Editing a nanobody against a heavy-metal-associated domain-containing protein

Target, a heavy-metal-associated domain-containing protein from Winogradskyella: MSLISNKVVPGKEGQVFGTNAKLSKDLEKIRQKILTVPGVNHVTINEHVFPRELKVCTDCLVELKAIEDVVIPLGFHVVPKEAFDF

Starting nanobody, numbered sequentially along the chain: QVQLQESGGGLVQPGGSLRLSCTASESISSFDTVGWYRQISGKERELVARIYTGDGSTDYSDSVKGRFTITRDNTKNTVYLQMNSLKRGDTAVYYCNAFYIGRGSVRKIWGQGTQVTVSS

Folding the sequences together gives this model.
Amino acid sequence: MSLISNKVVPGKEGQVFGTNAKLSKDLEKIRQKILTVPGVNHVTINEHVFPRELKVCTDCLVELKAIEDVVIPLGFHVVPKEAFDF
Amino acid sequence: QVQLQESGGGLVQPGGSLRLSCTASESISSFDTVGWYRQISGKERELVARIYTGDGSTDYSDSVKGRFTITRDNTKNTVYLQMNSLKRGDTAVYYCNAFYIGRGSVRKIWGQGTQVTVSS
Repeated sequence: MSLISNKVVPGKEGQVFGTNAKLSKDLEKIRQKILTVPGVNHVTINEHVFPRELKVCTDCLVELKAIEDVVIPLGFHVVPKEAFDF
Repeated sequence: QVQLQESGGGLVQPGGSLRLSCTASESISSFDTVGWYRQISGKERELVARIYTGDGSTDYSDSVKGRFTITRDNTKNTVYLQMNSLKRGDTAVYYCNAFYIGRGSVRKIWGQGTQVTVSS
């Protein structure tokens, strides 16, 4: 489990998010924005699944809202995979 | 609240054609994708085709590429699946699906399904 009480738990496992972005260029913009969130150290993209996924690894507890909020201005959303039955 | 209504299923010979329709009770532009899944008896529901409402791009399963075409008519809130060169293996219940990712939530909406039977 990579979430506790709406926060991403630090570690190498990371938290997987689904997104409504599909194009490689948009996924890269999202990845770069999530990297600006304090505590986020690594983000990888999986564009071979539907919906597309990003895996976010952190060095500390990071609020889910902080990650979600940096993505919204790009015109997309991210949601935790475990919070919804994909 | 949102409803999807399928129509156009039926009995058809191998090599024949059918067109399925899926009409939404609200604008199809309010979803990220609208598409078709099917359930072959004894198997899990599988993707057939989807259309992305933003740019109109499409995904198809490998088993239907070149034979099936998904299209949309935004003025009728309807998505179509044109099925050509039907095979006995295409026999299934076909479901319309609408999918949306928003702030903190994901919504999946299913129609009730329409039967397609391809028999020799």

Nothing was measured in a laboratory; every structure and outcome below is a computational prediction.

1. With Asp32→Tyr + Asp55→Thr + Phe99→Met, predicted affinity was far lower than that of the starting design, which remained the current lead. In CDR1, Tyr32 exchanged a hydrogen bond to target Asn20 for packing against target Phe50, Pro51, Phe84 and Phe86. In CDR3, Met99 left target Phe50 and Pro51 for Phe86, while Thr55 in CDR2 made little contact. The binder shifted, and its Thr33, Arg50 and Tyr52 lost contacts, suggesting that the new packing disrupted the existing fit.

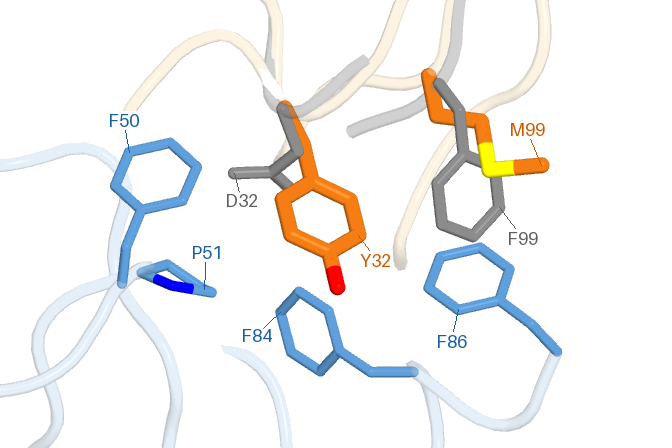
Asp32→Tyr and Phe99→Met near target Phe50, Pro51, Phe84 and Phe86, with the old binder laid onto the new pose (old side chains gray, new orange, target blue). Each close-up shows one of several predicted models, with close polar atoms joined by dashes; only those that persist from model to model count as bonds in the text.

2. Edited by Ile101→Gly, the binder was expected to bind much less strongly. Ile101 in CDR3 had rested against target Thr19, Asn20, Pro51, His77 and Val79, a patch formed largely by strands. Glycine has no side chain to cover that surface, and the variant could not be placed reliably.

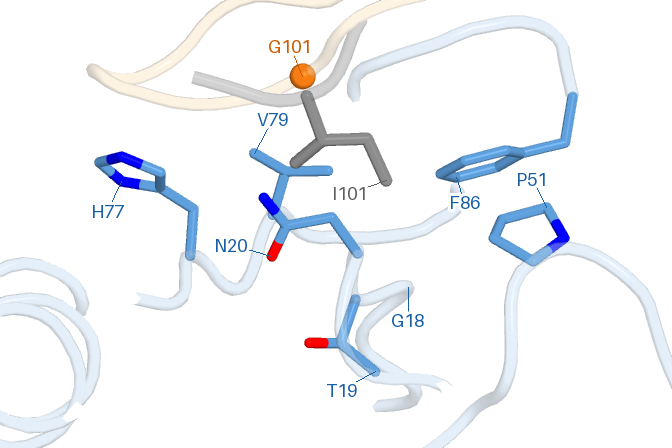
Ile101→Gly laid onto the earlier pose, near target Thr19, Asn20, His77 and Val79.

3. Taking on Arg50→Ile + Ile101→Thr + Ser105→Met brought a large predicted loss of binding. Arg50 in CDR2 had packed against target Phe50, whereas Ser105 in CDR3 only grazed target Val79. No dependable complex emerged. Threonine, smaller and more polar than isoleucine, may have filled position 101 poorly, but any of the edits could have been responsible.

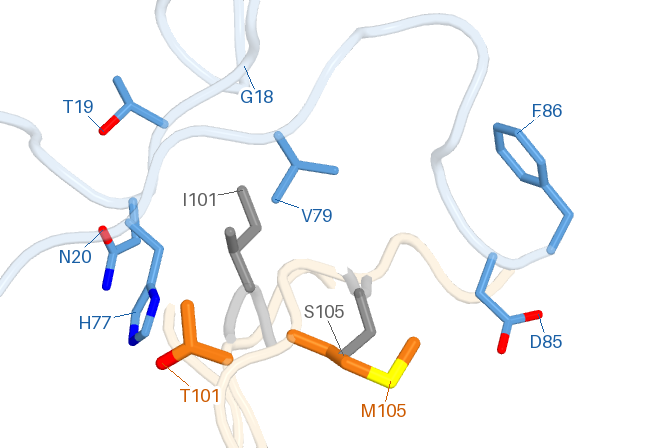
Ile101→Thr and Ser105→Met near target Thr19, Asn20, His77 and Val79.

4. The Asp32→Gln + Arg103→Ser + Gly104→Asp variant had far lower computed affinity than the current lead, and its placement was uncertain. Asp32 had hydrogen-bonded to target Asn20, and Arg103 in CDR3 had formed a salt bridge with target Asp69. The edits also put a negative charge where Gly104 had skirted target Glu68, so repulsion may have contributed.

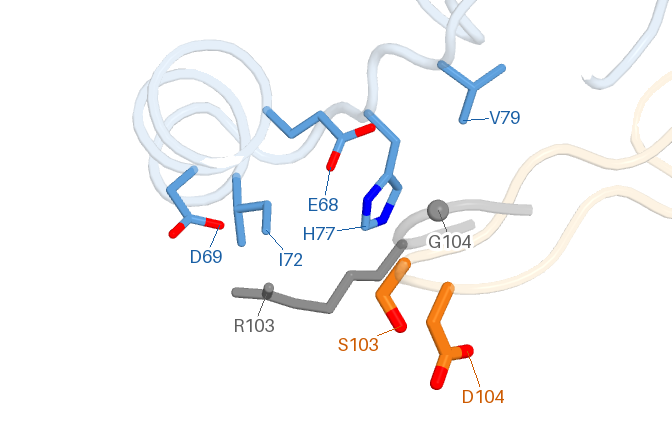
Arg103→Ser and Gly104→Asp near target Glu68, Asp69, Ile72 and His77.

5. After Tyr52→Ile, the binder was predicted to hold the target far more weakly. Tyr52 in CDR2 had lain against Lys22 and Phe50 in the target's loops. A flat aromatic ring can pack with both a lysine chain and another ring, which branched isoleucine probably could not reproduce. No reliable binding position was found.

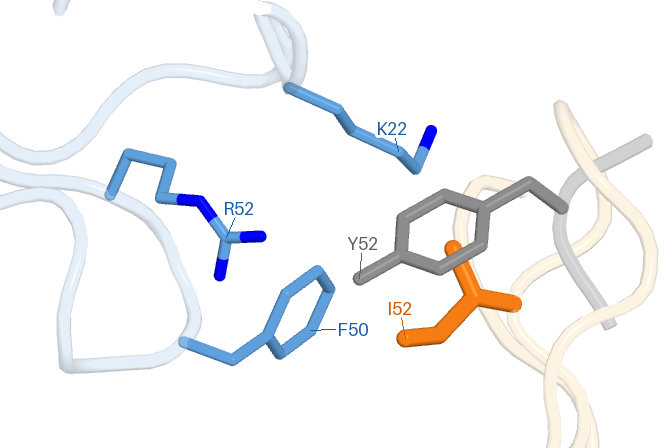
Tyr52→Ile near target Lys22, Phe50 and Arg52.

6. Adopting Ser29→Asp + Ile101→Met improved predicted binding, and the variant became the current lead. Met101 retained all the isoleucine's partners and added target Gly18 and Phe84, as might be expected of a longer, flexible, nonpolar chain. Position 29 in CDR1 made no lasting contact before or after. Methionine was therefore the likelier contributor, although it was not tested alone.

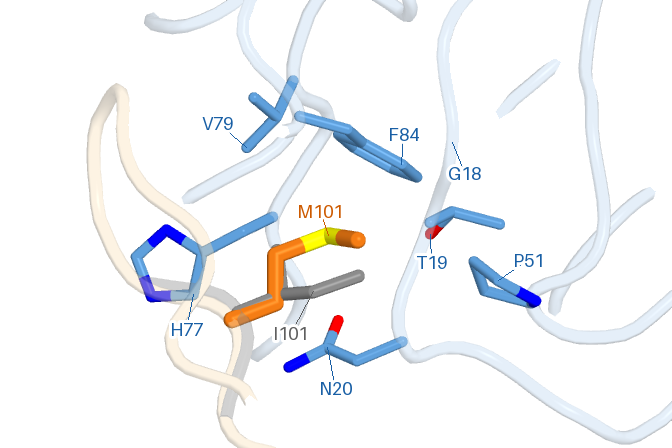
Ile101→Met among target Gly18, Thr19, Asn20, Pro51, His77, Val79 and Phe84.

7. The modelled affinity of the Val106→Ala variant was higher than that of the current lead, which it replaced. Val106 in CDR3 had packed against target Val79 and Phe84. Ala106 met target Phe84 and Phe86 and formed a backbone-to-backbone hydrogen bond with target Asp85, while binder Phe99 also reached Phe86. The smaller side chain probably let the two backbones approach.

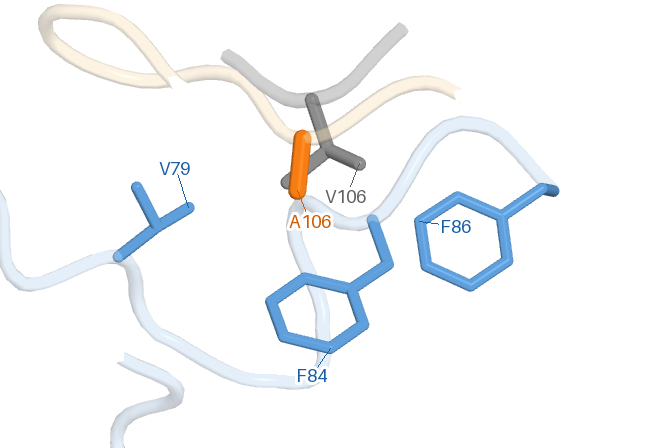
Val106→Ala near target Val79, Phe84 and Phe86.

8. Edited by Met101→Tyr + Lys108→Tyr, the binder was expected to bind much less strongly. Met101 had fitted against the target's strands, and Lys108 in CDR3 against target Phe86. A rigid ring at 101 may have been too bulky for the space methionine occupied, but with two edits and no trustworthy model of the complex, the cause remained open.

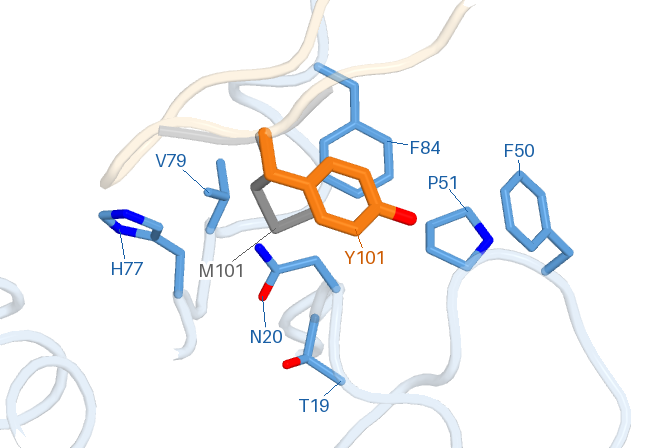
Met101→Tyr laid onto the earlier pose, near target Thr19, Asn20, His77 and Val79.

9. Taking on Thr33→Val + Arg103→Tyr + Arg107→Gln caused a loss of predicted binding. Val33 in CDR1 preserved the packing on target Phe50, and position 107 in CDR3 stayed at the fringe of target Asp85 and Phe86. Arg103 by now packed only on target Glu68; tyrosine kept that contact, added target Ile72 and hydrogen-bonded to target Asp69. These contacts did not explain the decline.

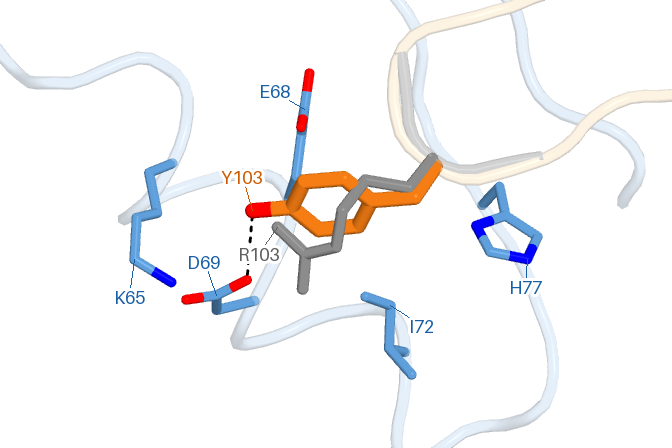
Arg103→Tyr near target Glu68, Asp69 and Ile72.

10. For Arg50→Asn + Phe99→Leu + Arg103→Val, computed affinity fell far below that of the current lead. Asn50 still met target Phe50, but Leu99 lost target Phe86, Val103 left target Glu68, and binder Met101 lost target His77. A new hydrogen bond to target Lys22 and a salt bridge to target Arg52 apparently could not offset the thinner CDR3 packing.

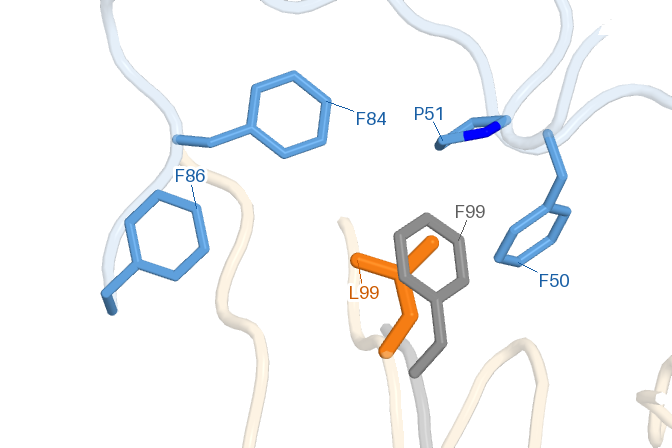
Phe99→Leu near target Phe50, Pro51, Phe84 and Phe86.

11. With Tyr52→Arg + Gly104→Ala, the binder was predicted to bind far more weakly. The new arginine hydrogen-bonded to the backbone of target Asn20, but lost target Phe50 and brought positive charge close to target Lys22. Ala104, like the glycine, hardly engaged the target. Lost ring packing and charge repulsion at binder position 52 offered a plausible explanation.

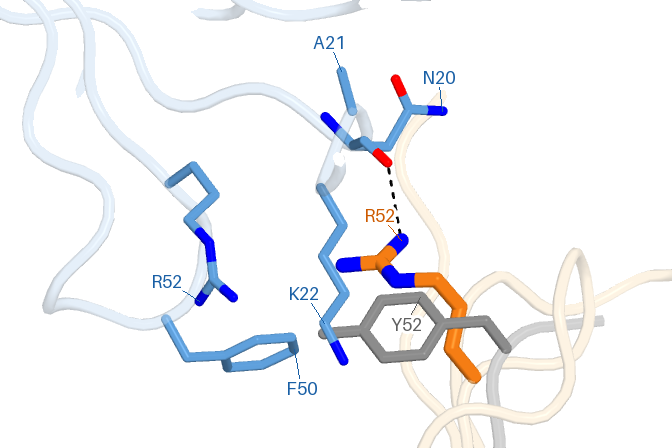
Tyr52→Arg near target Asn20, Lys22 and Phe50.

12. Adopting Phe99→Ala led to a large loss of modelled binding. Phe99 had bridged target Phe50, Pro51 and Phe86, whereas alanine held no steady contact. Binder Met101 also lost target His77, and binder Asp59 lost a salt bridge to target Lys22. The ring thus seemed to support the interface beyond its own contacts.

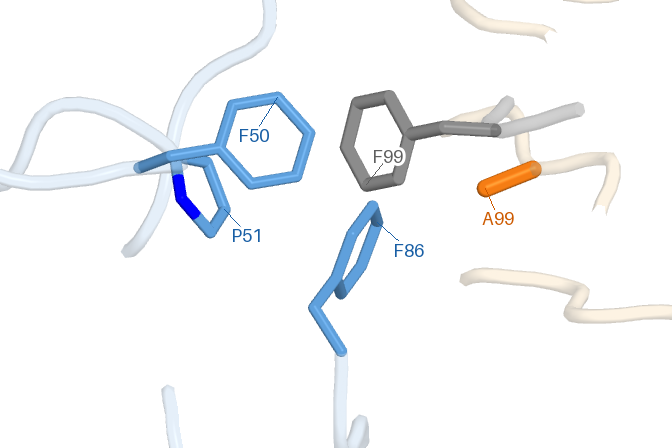
Phe99→Ala near target Phe50, Pro51 and Phe86.

13. The Lys108→Leu variant's predicted affinity was far lower than that of the current lead. Lys108 had packed against target Phe86, yet the more hydrophobic leucine yielded no convincing complex. Its shorter reach may have mattered, although there were no new contacts from which to judge.

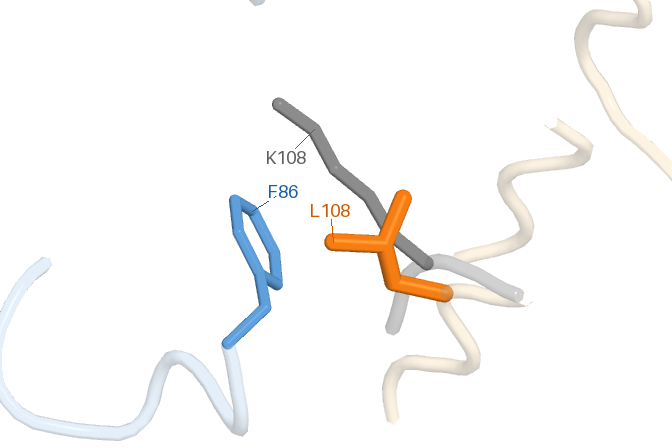
Lys108→Leu laid onto the earlier pose, near target Phe86.

14. Edited by Phe99→Leu alone, the binder was expected to bind much less strongly. Leucine kept target Phe50 and Pro51 but missed Phe86, and binder Met101 again lost target His77. This edit was therefore enough to produce a large decline like that of step 10, suggesting that hydrophobicity could not replace the ring's size and shape.

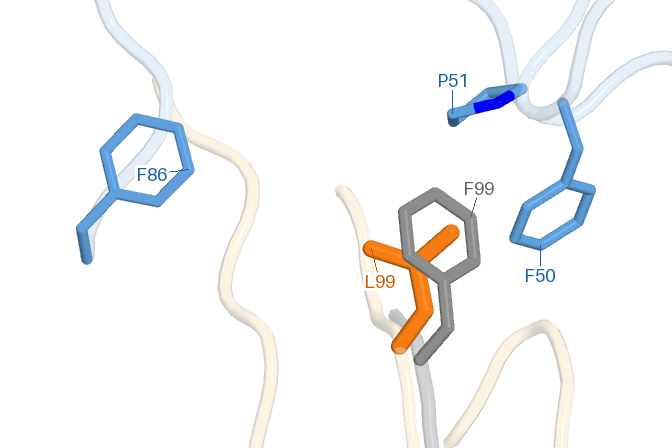
Phe99→Leu near target Phe50, Pro51 and Phe86.

15. Taking on Tyr52→Val + Arg103→Lys + Arg107→Lys gave a large predicted loss of binding. Val52 still touched target Lys22 and Phe50, and Lys107 packed on target Asp85. Lys103 traded target Glu68 for Ile72 and a backbone hydrogen bond to His77, but approached the like charge of target Lys65. That repulsion or the missing ring at binder position 52 may have been costly; the edits were not separated.

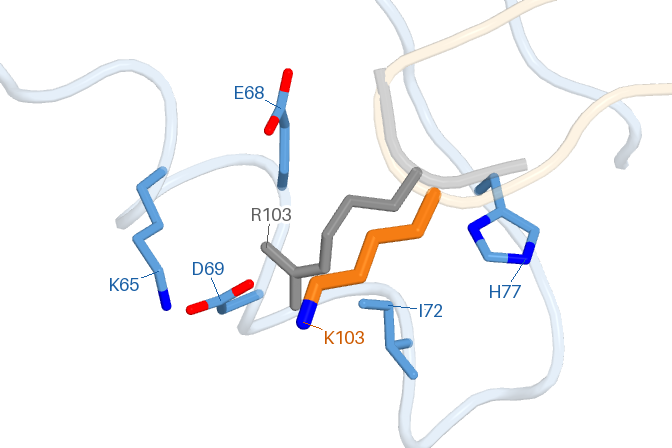
Arg103→Lys near target Lys65, Glu68, Ile72 and His77.

16. With Gly102→Arg + Arg103→Pro + Lys108→Tyr, all in CDR3, computed affinity was higher, and this variant became the current lead. Tyr108 extended lysine's packing from target Phe86 to Phe50 and Phe84, and formed a backbone hydrogen bond with target Asp85. Pro103 left target Glu68 for Ile72 and His77, perhaps stiffening the loop, while Arg102 remained peripheral. Binder Phe99 switched from target Phe86 to Phe84, and binder Met101 from Phe84 to Val78. Aromatic clustering plausibly helped, though no edit was isolated. Tyr108 being acceptable here also cast suspicion on Tyr101 in step 8.

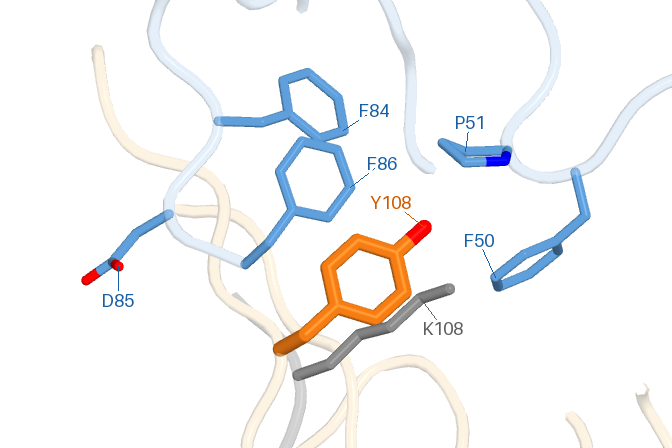
Lys108→Tyr among target Phe50, Pro51, Phe84, Asp85 and Phe86.

17. After Phe99→Met + Ala106→Leu, the binder was predicted to bind far less strongly. Met99 retained target Phe50 but lost Pro51 and Phe84; Leu106 kept the backbone bond to target Asp85 but lost Val79. Binder Met101, Pro103 and Tyr108 each gave up a partner, though Met101 regained target Pro51. Removing the ring and enlarging position 106 may both have unsettled CDR3.

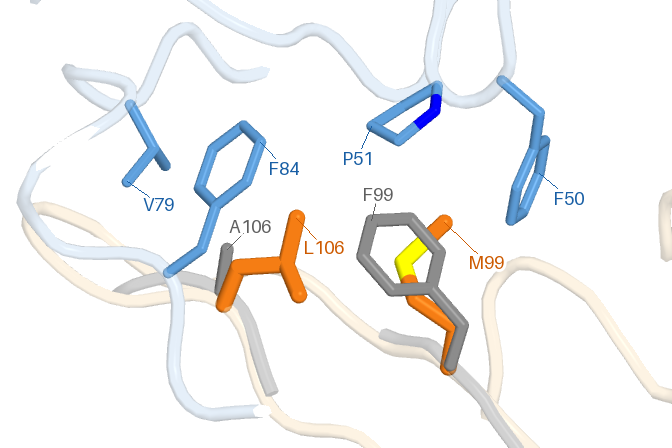
Phe99→Met and Ala106→Leu near target Phe50, Pro51, Val79 and Phe84.

18. Applying Phe99→Leu to the current lead again produced a large loss of predicted binding. Leucine reached target Phe50 and Pro51 but not Phe84, and binder Met101 lost target Gly18 and Val78. Binder Asp59 regained its salt bridge to target Lys22, but even with Tyr108 present, the phenylalanine ring appeared necessary.

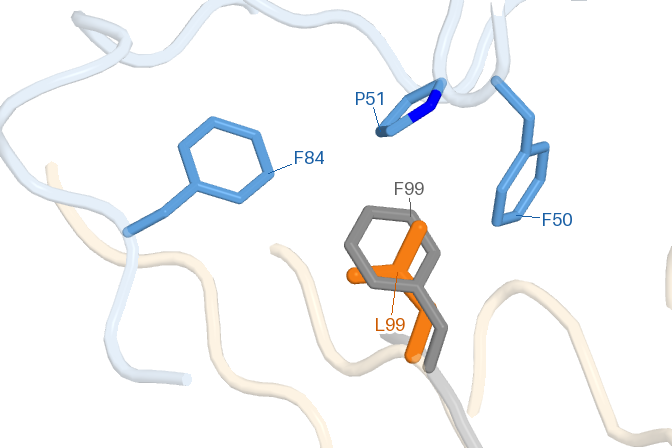
Phe99→Leu near target Phe50, Pro51 and Phe84.

The best design was that of step 16, carrying Ser29→Asp + Ile101→Met + Gly102→Arg + Arg103→Pro + Val106→Ala + Lys108→Tyr. Its interface was modelled with confidence, and its predicted binding was far better than that of the starting design.

Final sequence: QVQLQESGGGLVQPGGSLRLSCTASESIDSFDTVGWYRQISGKERELVARIYTGDGSTDYSDSVKGRFTITRDNTKNTVYLQMNSLKRGDTAVYYCNAFYMRPGSARYIWGQGTQVTVSS

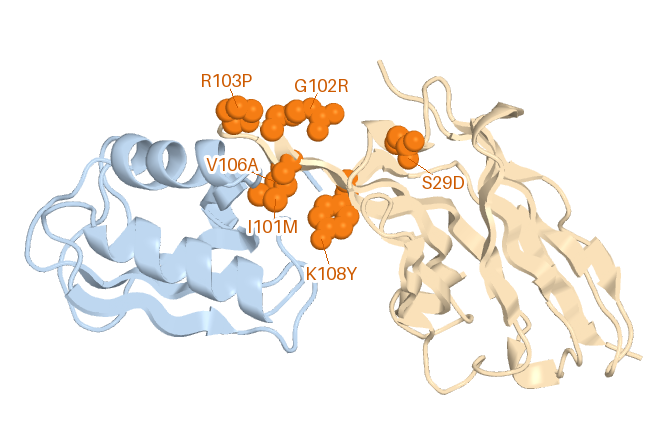
The final complex, with the target pale blue, the binder pale orange and side chains that differ from the start as orange spheres.

Against this target, the predictions favored a CDR3 that packed closely on the strands and the phenylalanine-rich loops. Phe99 had the firmest support, since alanine and leucine each weakened predicted binding on their own. A small alanine at 106 was favored, apparently allowing backbone pairing with target Asp85. The best design also had a flexible, nonpolar Met101 across target residues 18–20 and 77–79, Pro103 against target Ile72 and His77, and an aromatic Tyr108 among target Phe50, Phe84 and Phe86, though each arrived with other edits.

Outside CDR3, the predictions favored keeping the Tyr52 ring against target Lys22 and Phe50. The final design surrounded it with polar contacts, from Asp32 to target Asn20 and from Asp55 and Ser57 to target Lys22. The predictions argued against aliphatic replacements at binder positions 52 and 99, glycine at 101 and leucine at 108. More tentatively, they disfavored threonine or tyrosine at 101, bulk at 106, and positive charge beside target Lys22 or Lys65.